# Minibinder variants against LD-carboxypeptidase LdcB

The target was the LAS superfamily LD-carboxypeptidase LdcB from Alteromonadaceae, or possibly one domain of it.

Target sequence: MIHADAWLGLNDQHLVDVGNGHQLHADAAHAFKAMQSHAAQDGQDMQIVSSYRGFQRQLSIWNRKWTGELPLLDETDQPLDAKALTDEQKVYAILTWSALPGGSRHHWGTDLDVYDKVAVEACGGKLDLIDAEYREGGPCFALANWMDAHLAEHGFMRPFLKNNGGVATELWHLSFAPTAAEFEALRNPEQLRASLAQAEMQGKSTVLAMFDELYPRYVLNEGVTA

Starting binder sequence: NPGNMTSEELERELLRLGREAAARGGDGDYQALADVVDAMTALEYERFMQRFAREAPDAEFAAVSEGLRQMEEWLAAQQ

Structure prediction before any mutation:
Amino acid sequence: MIHADAWLGLNDQHLVDVGNGHQLHADAAHAFKAMQSHAAQDGQDMQIVSSYRGFQRQLSIWNRKWTGELPLLDETDQPLDAKALTDEQKVYAILTWSALPGGSRHHWGTDLDVYDKVAVEACGGKLDLIDAEYREGGPCFALANWMDAHLAEHGFMRPFLKNNGGVATELWHLSFAPTAAEFEALRNPEQLRASLAQAEMQGKSTVLAMFDELYPRYVLNEGVTA
Amino acid sequence: NPGNMTSEELERELLRLGREAAARGGDGDYQALADVVDAMTALEYERFMQRFAREAPDAEFAAVSEGLRQMEEWLAAQQ
Repeated sequence: MIHADAWLGLNDQHLVDVGNGHQLHADAAHAFKAMQSHAAQDGQDMQIVSSYRGFQRQLSIWNRKWTGELPLLDETDQPLDAKALTDEQKVYAILTWSALPGGSRHHWGTDLDVYDKVAVEACGGKLDLIDAEYREGGPCFALANWMDAHLAEHGFMRPFLKNNGGVATELWHLSFAPTAAEFEALRNPEQLRASLAQAEMQGKSTVLAMFDELYPRYVLNEGVTA
Repeated sequence: NPGNMTSEELERELLRLGREAAARGGDGDYQALADVVDAMTALEYERFMQRFAREAPDAEFAAVSEGLRQMEEWLAAQQ
């Protein structure tokens, strides 16, 4: 039984440890280990960059991006000057790469970012988690192609495959679809709105004023109308 | 001496000094932390902070972030 507030990152009873401080939903963890073994047989060292993230961690990331304590990047991974942005512009800039607290798929434990560890180590050992690293010439290109061919047989998919005006493209971000569907069914915009209203959130009044646009656009990732 | 450190050494020092500054509750070595941050290029710092926000364990994220926040307040007061 998945608790009604688990989709917000407020309940972690469904999670298991999967090594190196990462956690996943038990079913996603089982499926990921099978996929990881299959990738290894094909020469890809698939490892976790990040996985479960709680509400409070996402809130801290939000607040620090709002204040400029963490950098803001545009869709092409170039720095933005937070001091030059209006509050509304900051909301959009943050949401390009970071979810609202409570609105992240990472809150479910079904979603994770992956990389090819051996390939990255061969190229100097640092992963910036940018698009170029997963395209031709990048250290994770072979992994990205392997994932194009094999994710579906393991029950995984990419929820951010193209930029539709919502969350930017993330070729590294995988979701275990069977279990993610259960969390999608739990989503409740009024529950999220209430959680944000109670949080110690920077830019809260601006976010709440924009909520009816932000929720479908970024939380549901329906983007903008073409 | 931050000017002689590799990128990896600067990252480790930033984490160490940030945690220590937070633990001291307003009595941190903010000049040392600022010197380490200043030794990184802007791109190196921004890329490192993105990795840190994404990957750090919760306790380390909270501690280092608080140390950096204290440093910024301290720097603003020096002007």

All structures and effects on binding described here came from computation, and none was measured in an experiment.

## E11I

In the binder's first helix, E11 formed a salt bridge with target K126. Its mutation to isoleucine was predicted to be strongly deleterious relative to the starting design, and the variant could not be placed reliably on the target. Isoleucine cannot pair with the charge of a lysine, so loss of the salt bridge was a likely cause.

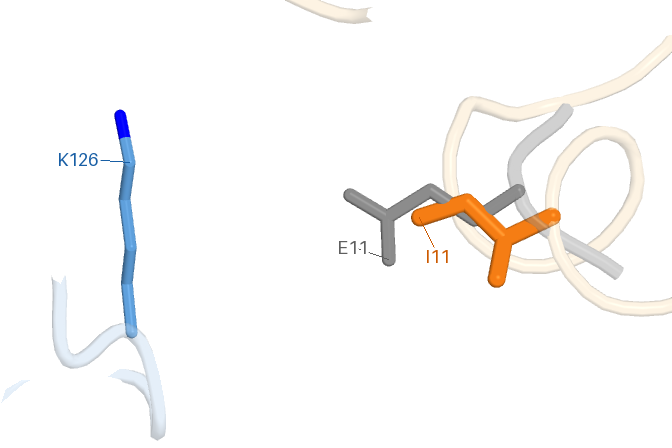
Binder mutation E11I beside target K126, with the old side chain in gray, the new one in orange and target residues in blue. The close-ups each come from a single predicted structure, whose polar contacts are dashed; only those that persist from model to model count as bonds in the text.

## R47Y

Tyrosine replaced R47 in binder helix 3, where the arginine lay against target D128 and formed a salt bridge with it. The predicted effect was strongly deleterious. No dependable model of the complex emerged, but a neutral ring was probably a poor substitute for a flexible, positive side chain beside an aspartate.

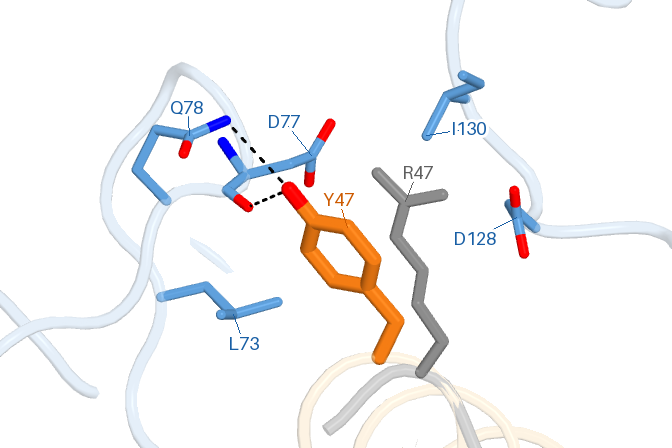
Binder mutation R47Y with target L73, D77, Q78, D128 and I130.

## E55S

E55, at the end of binder helix 3, rested against target V49. Shortening it to serine was predicted to be beneficial, and this variant became the running best.

Serine kept the contact with V49. Elsewhere, binder E8 gained a contact with target G125, while binder R51 lost both its salt bridge to target D128 and its proximity to the like charge of target K126. A smaller side chain may have fitted more easily beside V49, although these other shifts could also have contributed.

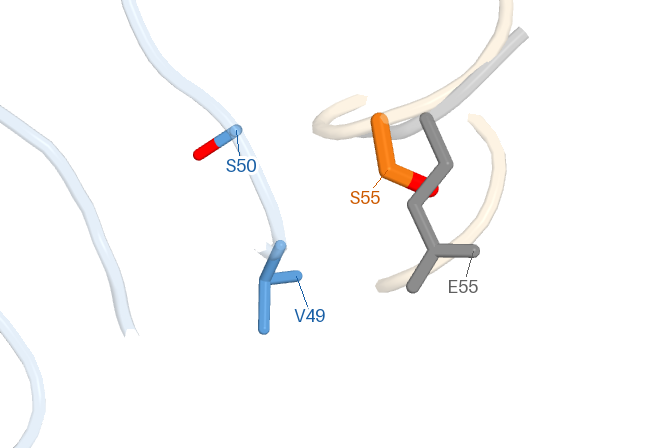
Binder mutation E55S near target V49 and S50.

## Q50R

Binder Q50, in helix 3, touched target L73 and W97 and was changed to arginine. The mutation was predicted to be neutral and was not carried forward. The binder adopted a different pose, with the arginine against target P71, L73 and P79, so one set of contacts may have been traded for another of similar worth.

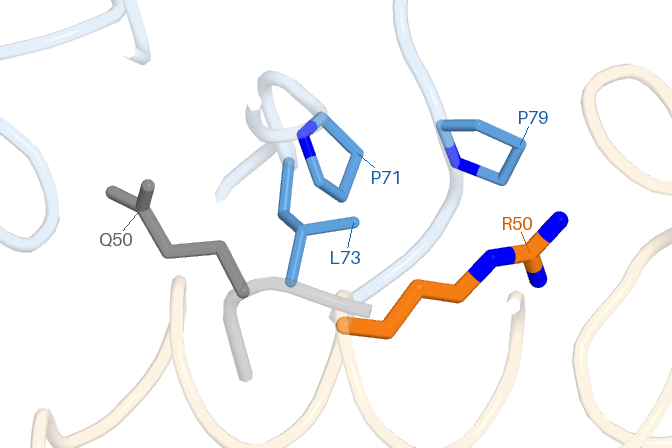
Binder mutation Q50R with target P71, L73 and P79, the old binder superimposed on the new pose.

## R47F

This variant put phenylalanine in place of binder R47, which still contacted target D128 and paired with its charge. Against the running best, it was predicted to be strongly deleterious, and its binding mode was uncertain. Both aromatic replacements had fared badly, suggesting that a ring could not supply the charge or reach of arginine.

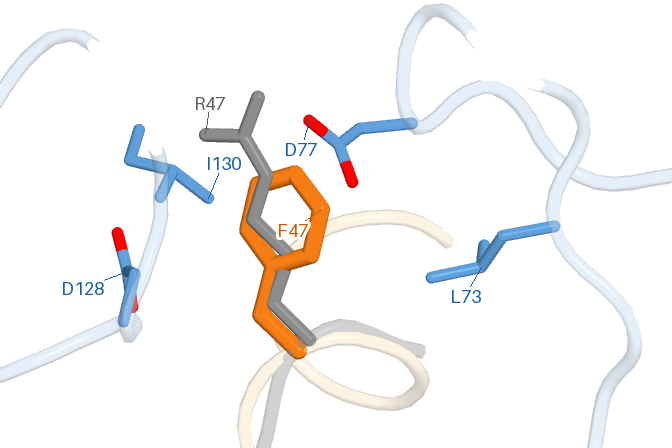
The R47F variant overlaid on the earlier design's pose, with target L73, D77, D128 and I130.

## M49A

M49 in binder helix 3 lay against target L70 and P71. Trimming it to alanine had a strongly deleterious predicted effect and left no trustworthy placement of the binder. A single methyl group probably could not cover the nonpolar patch that the long methionine side chain had reached.

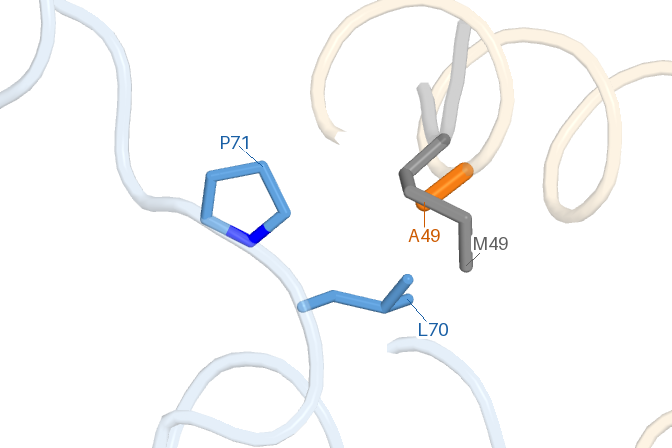
Binder mutation M49A beside target L70 and P71.

## S7D

Aspartate was introduced at S7 in binder helix 1, where serine touched target K126 and hydrogen-bonded to it. This was predicted to be deleterious, even though the aspartate formed a salt bridge with K126. The contacts alone did not explain the result. One possibility was that the new ion pair did not repay the cost of drawing a carboxylate partly out of water.

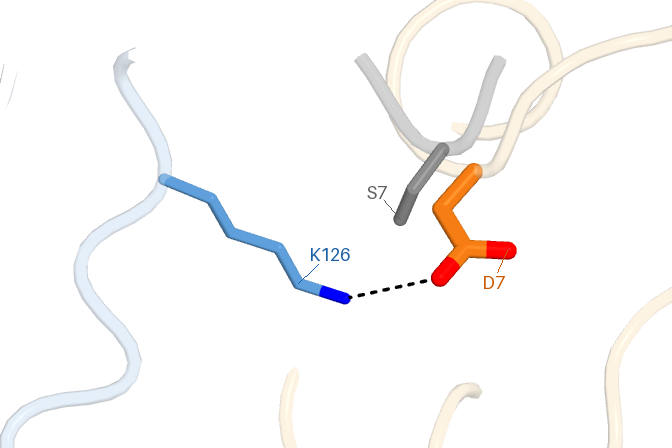
Binder mutation S7D next to target K126.

## S65M

In binder helix 4, S65 contacted only target R64. Methionine at this position was predicted to be beneficial, and it joined E55S in the running best.

The longer side chain retained the R64 contact and also reached target E69 and L70. It probably helped by covering more nonpolar surface, both on the leucine and along the carbon chains of the two charged residues.

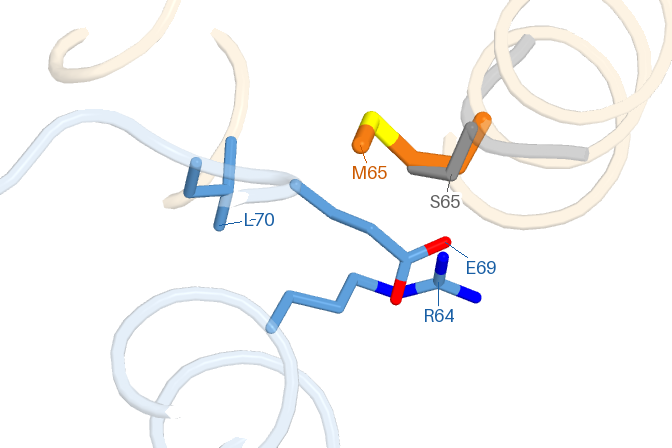
Binder mutation S65M among target R64, E69 and L70.

## S55R

Binder S55, which touched target V49 from the end of helix 3, was mutated to arginine. The change was predicted to be strongly deleterious. Arginine still touched V49, but binder R51 replaced binder R47 in packing against target D128, and binder S7 gained a hydrogen bond to target K126. These shifts suggested that accommodating the long side chain disturbed the wider interface.

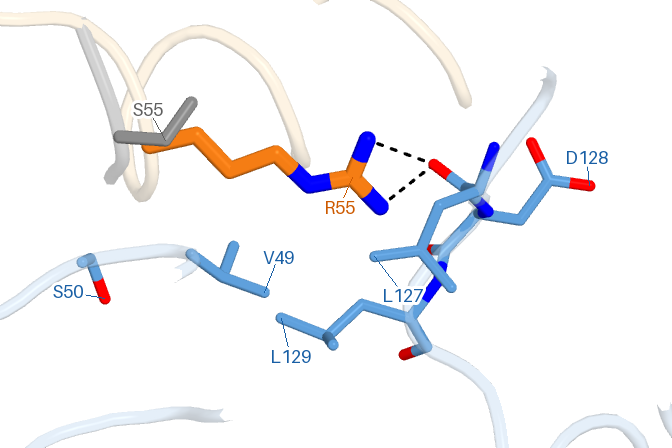
Binder mutation S55R with target V49, S50, L127, D128 and L129.

## R51P

Proline replaced R51 in binder helix 3, a residue that leaned on target L127 and hydrogen-bonded to its backbone. The variant was predicted to be strongly deleterious, with no reliable bound structure. Proline lacks both arginine's side-chain donors and the backbone NH that a helix needs, so lost contacts, a distorted helix or both could have been responsible.

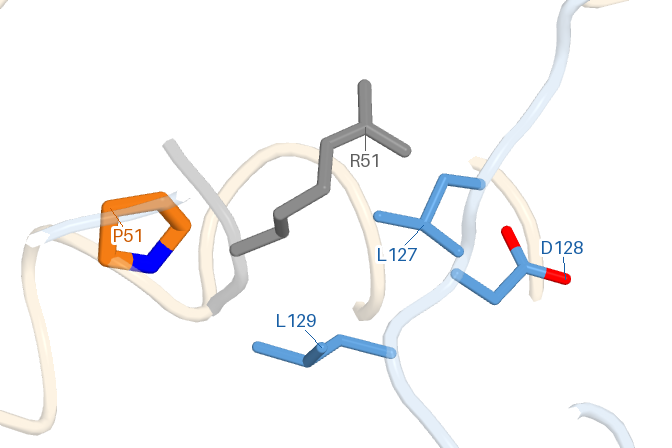
The R51P variant overlaid on the earlier design's pose, with target L127, D128 and L129.

## D58Q

D58, early in binder helix 4, formed a salt bridge with target R57. Exchanging it for glutamine was predicted to be strongly deleterious, and the binder's position became uncertain. Glutamine can form hydrogen bonds but carries no charge, which suggested that polarity alone was insufficient opposite this arginine.

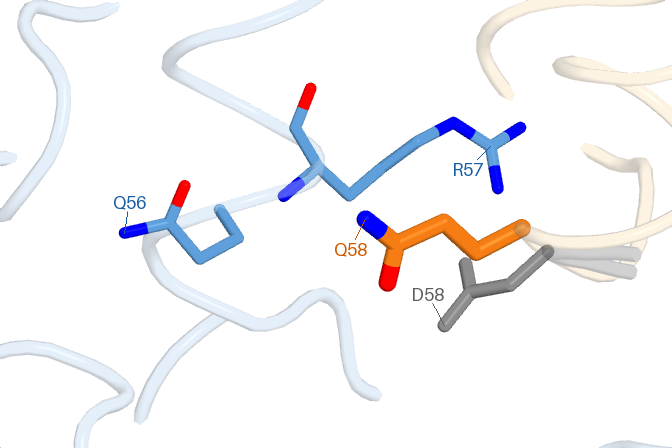
The D58Q variant superimposed on the earlier design's pose, with target Q56 and R57.

## S55V

Valine took the place of binder S55 beside target V49. The predicted effect was deleterious. Valine touched both V49 and target S50, while binder R47 lost its packing against target D128. Its branched side chain may have been awkward in this space or at the end of the helix, despite the added contact.

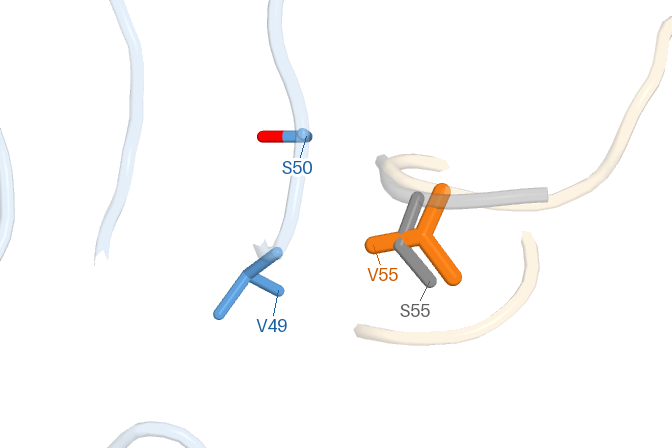
Binder mutation S55V beside target V49 and S50.

## S55L

Binder S55, with its contact to target V49, was next changed to leucine. This mutation was predicted to be strongly deleterious. Leucine reached target V49 and S50, binder R51 gained packing against target D128, and binder E8 lost contact with target G125. Serine had now outranked acidic, basic and hydrophobic alternatives, all of them larger, so limited room was the simplest inference.

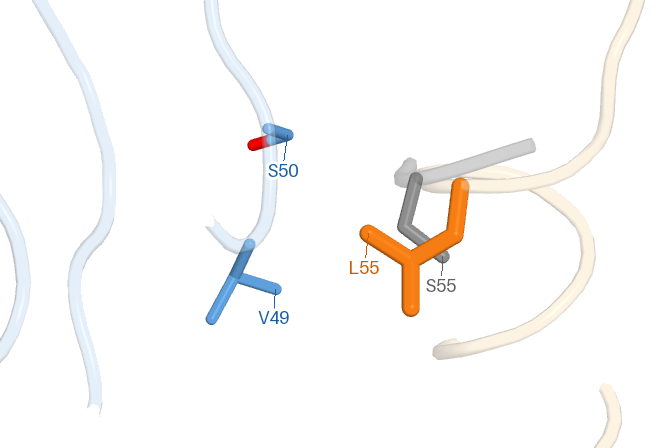
Binder mutation S55L beside target V49 and S50.

## D58L

Leucine was substituted for binder D58, the salt-bridge partner of target R57. The substitution was predicted to be strongly deleterious and gave no convincing docked arrangement. With polar and nonpolar neutral replacements both faring badly, the negative charge seemed important, although an effect on the start of helix 4 could not be excluded.

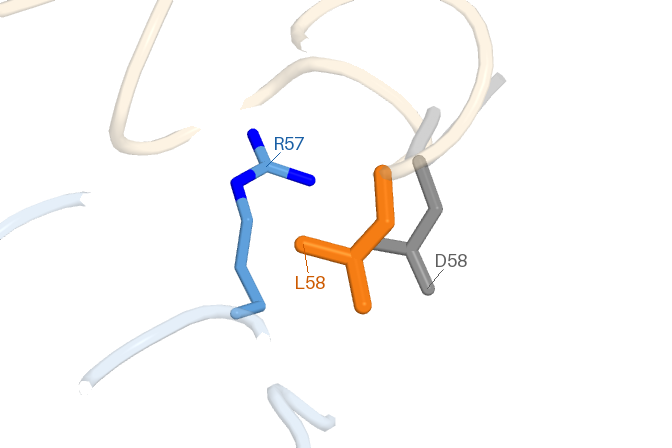
The D58L variant overlaid on the earlier design's pose, with target R57.

## M65D

Binder M65 spanned target R64, E69 and L70 from helix 4. Replacing it with aspartate was predicted to be strongly deleterious, so methionine stayed.

Aspartate touched R64 and formed a salt bridge with it, but no longer reached E69 or L70. Binder L43 and R47 gained contacts with target D77, as did binder R54 with target R53. Meanwhile, binder E8, Q50 and R51 lost their packing against target G125, W97 and L127, respectively. The ion pair apparently could not make up for methionine's nonpolar coverage, and a negative charge near target E69 may have added to the cost.

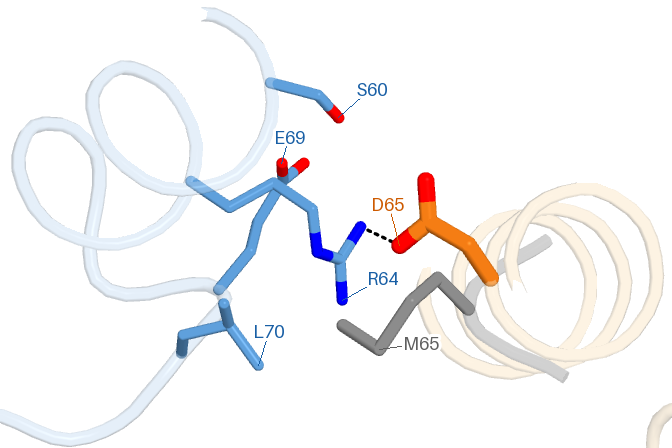
Binder mutation M65D with target S60, R64, E69 and L70.

## E8V

E8 in binder helix 1, which lay against target G125, was mutated to valine. This was predicted to be beneficial, and the running best now carried E8V, E55S and S65M.

Valine touched both G125 and target K126, and binder S7 gained a hydrogen bond to that lysine. A compact nonpolar side chain may have settled against this stretch of the target more readily than glutamate, helping to position its neighbor.

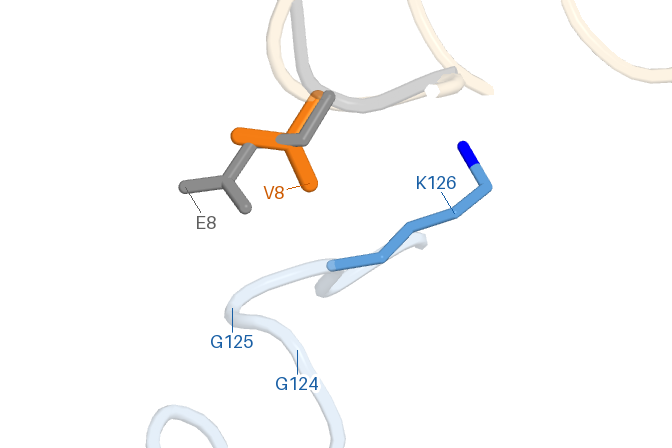
Binder mutation E8V near target G124, G125 and K126.

## E46A

In binder helix 3, E46 contacted target P71 and P79. Alanine here was predicted to be beneficial and was added to the running best.

Alanine touched target P71 and L73, and the adjacent binder Y45 gained a contact with P71. Removing a carboxylate from these nonpolar surroundings probably let the helix sit more comfortably against the target.

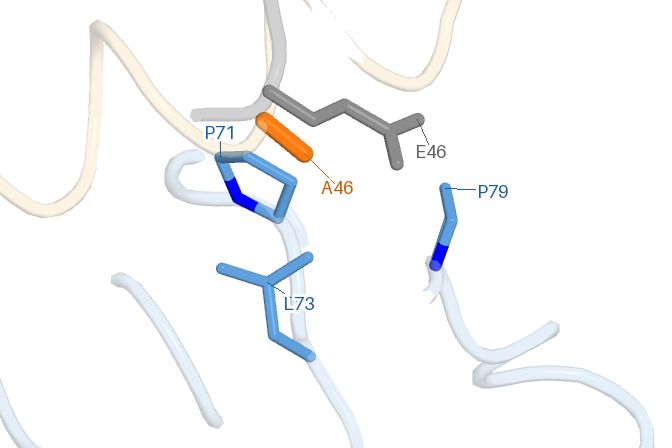
Binder mutation E46A with target P71, L73 and P79.

## E8V, E46A, E55S and S65M together

The best design overall combined these four mutations. Together they were predicted to be strongly beneficial relative to the start, and the complex was modelled with confidence.

Final binder sequence: NPGNMTSVELERELLRLGREAAARGGDGDYQALADVVDAMTALEYARFMQRFARSAPDAEFAAVMEGLRQMEEWLAAQQ

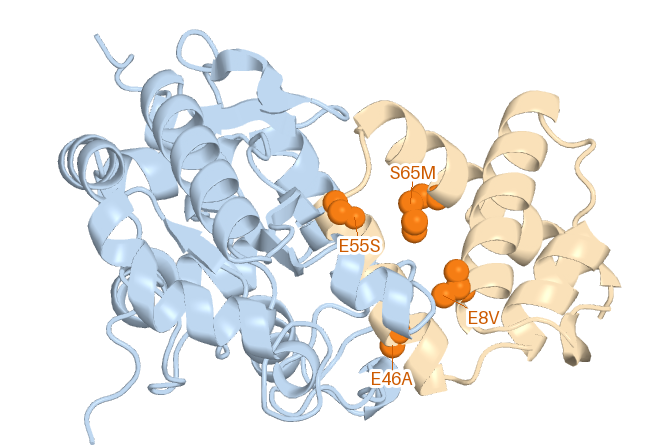
The whole final complex, with the target in pale blue, the binder in pale orange and the side chains that differ from the start as orange spheres.

## What the predictions favored

The predictions favored keeping binder E11 opposite target K126, binder D58 opposite target R57, and arginines at binder positions 47 and 51 beside target D128 and L127. In the final model, R47 touched target D128 and I130 without a salt bridge, so its value may have extended beyond charge. R51 was tested only against proline, which left its side-chain requirements open.

Around target L70, P71 and L73, nonpolar binder residues were preferred: long methionines at 49 and 65, and a small alanine at 46. Compact side chains also suited binder position 8, with valine against target K126, and position 55, with serine against target V49. Binder position 50 tolerated glutamine or arginine.

Several binder residues contributed to the modelled interface but were never mutated. F61 lay against target R57, I61, R64 and L70, while binder R54 formed a salt bridge with target E170. The backbone of binder A53 and A56 hydrogen-bonded to target R57.

On the binder, the predictions argued against removing the charges at 11 and 58, placing aromatics at 47 or proline at 51, shortening 49, and enlarging 55. They also disfavored aspartate at 7 and 65, where a new salt bridge accompanied poorer predicted binding.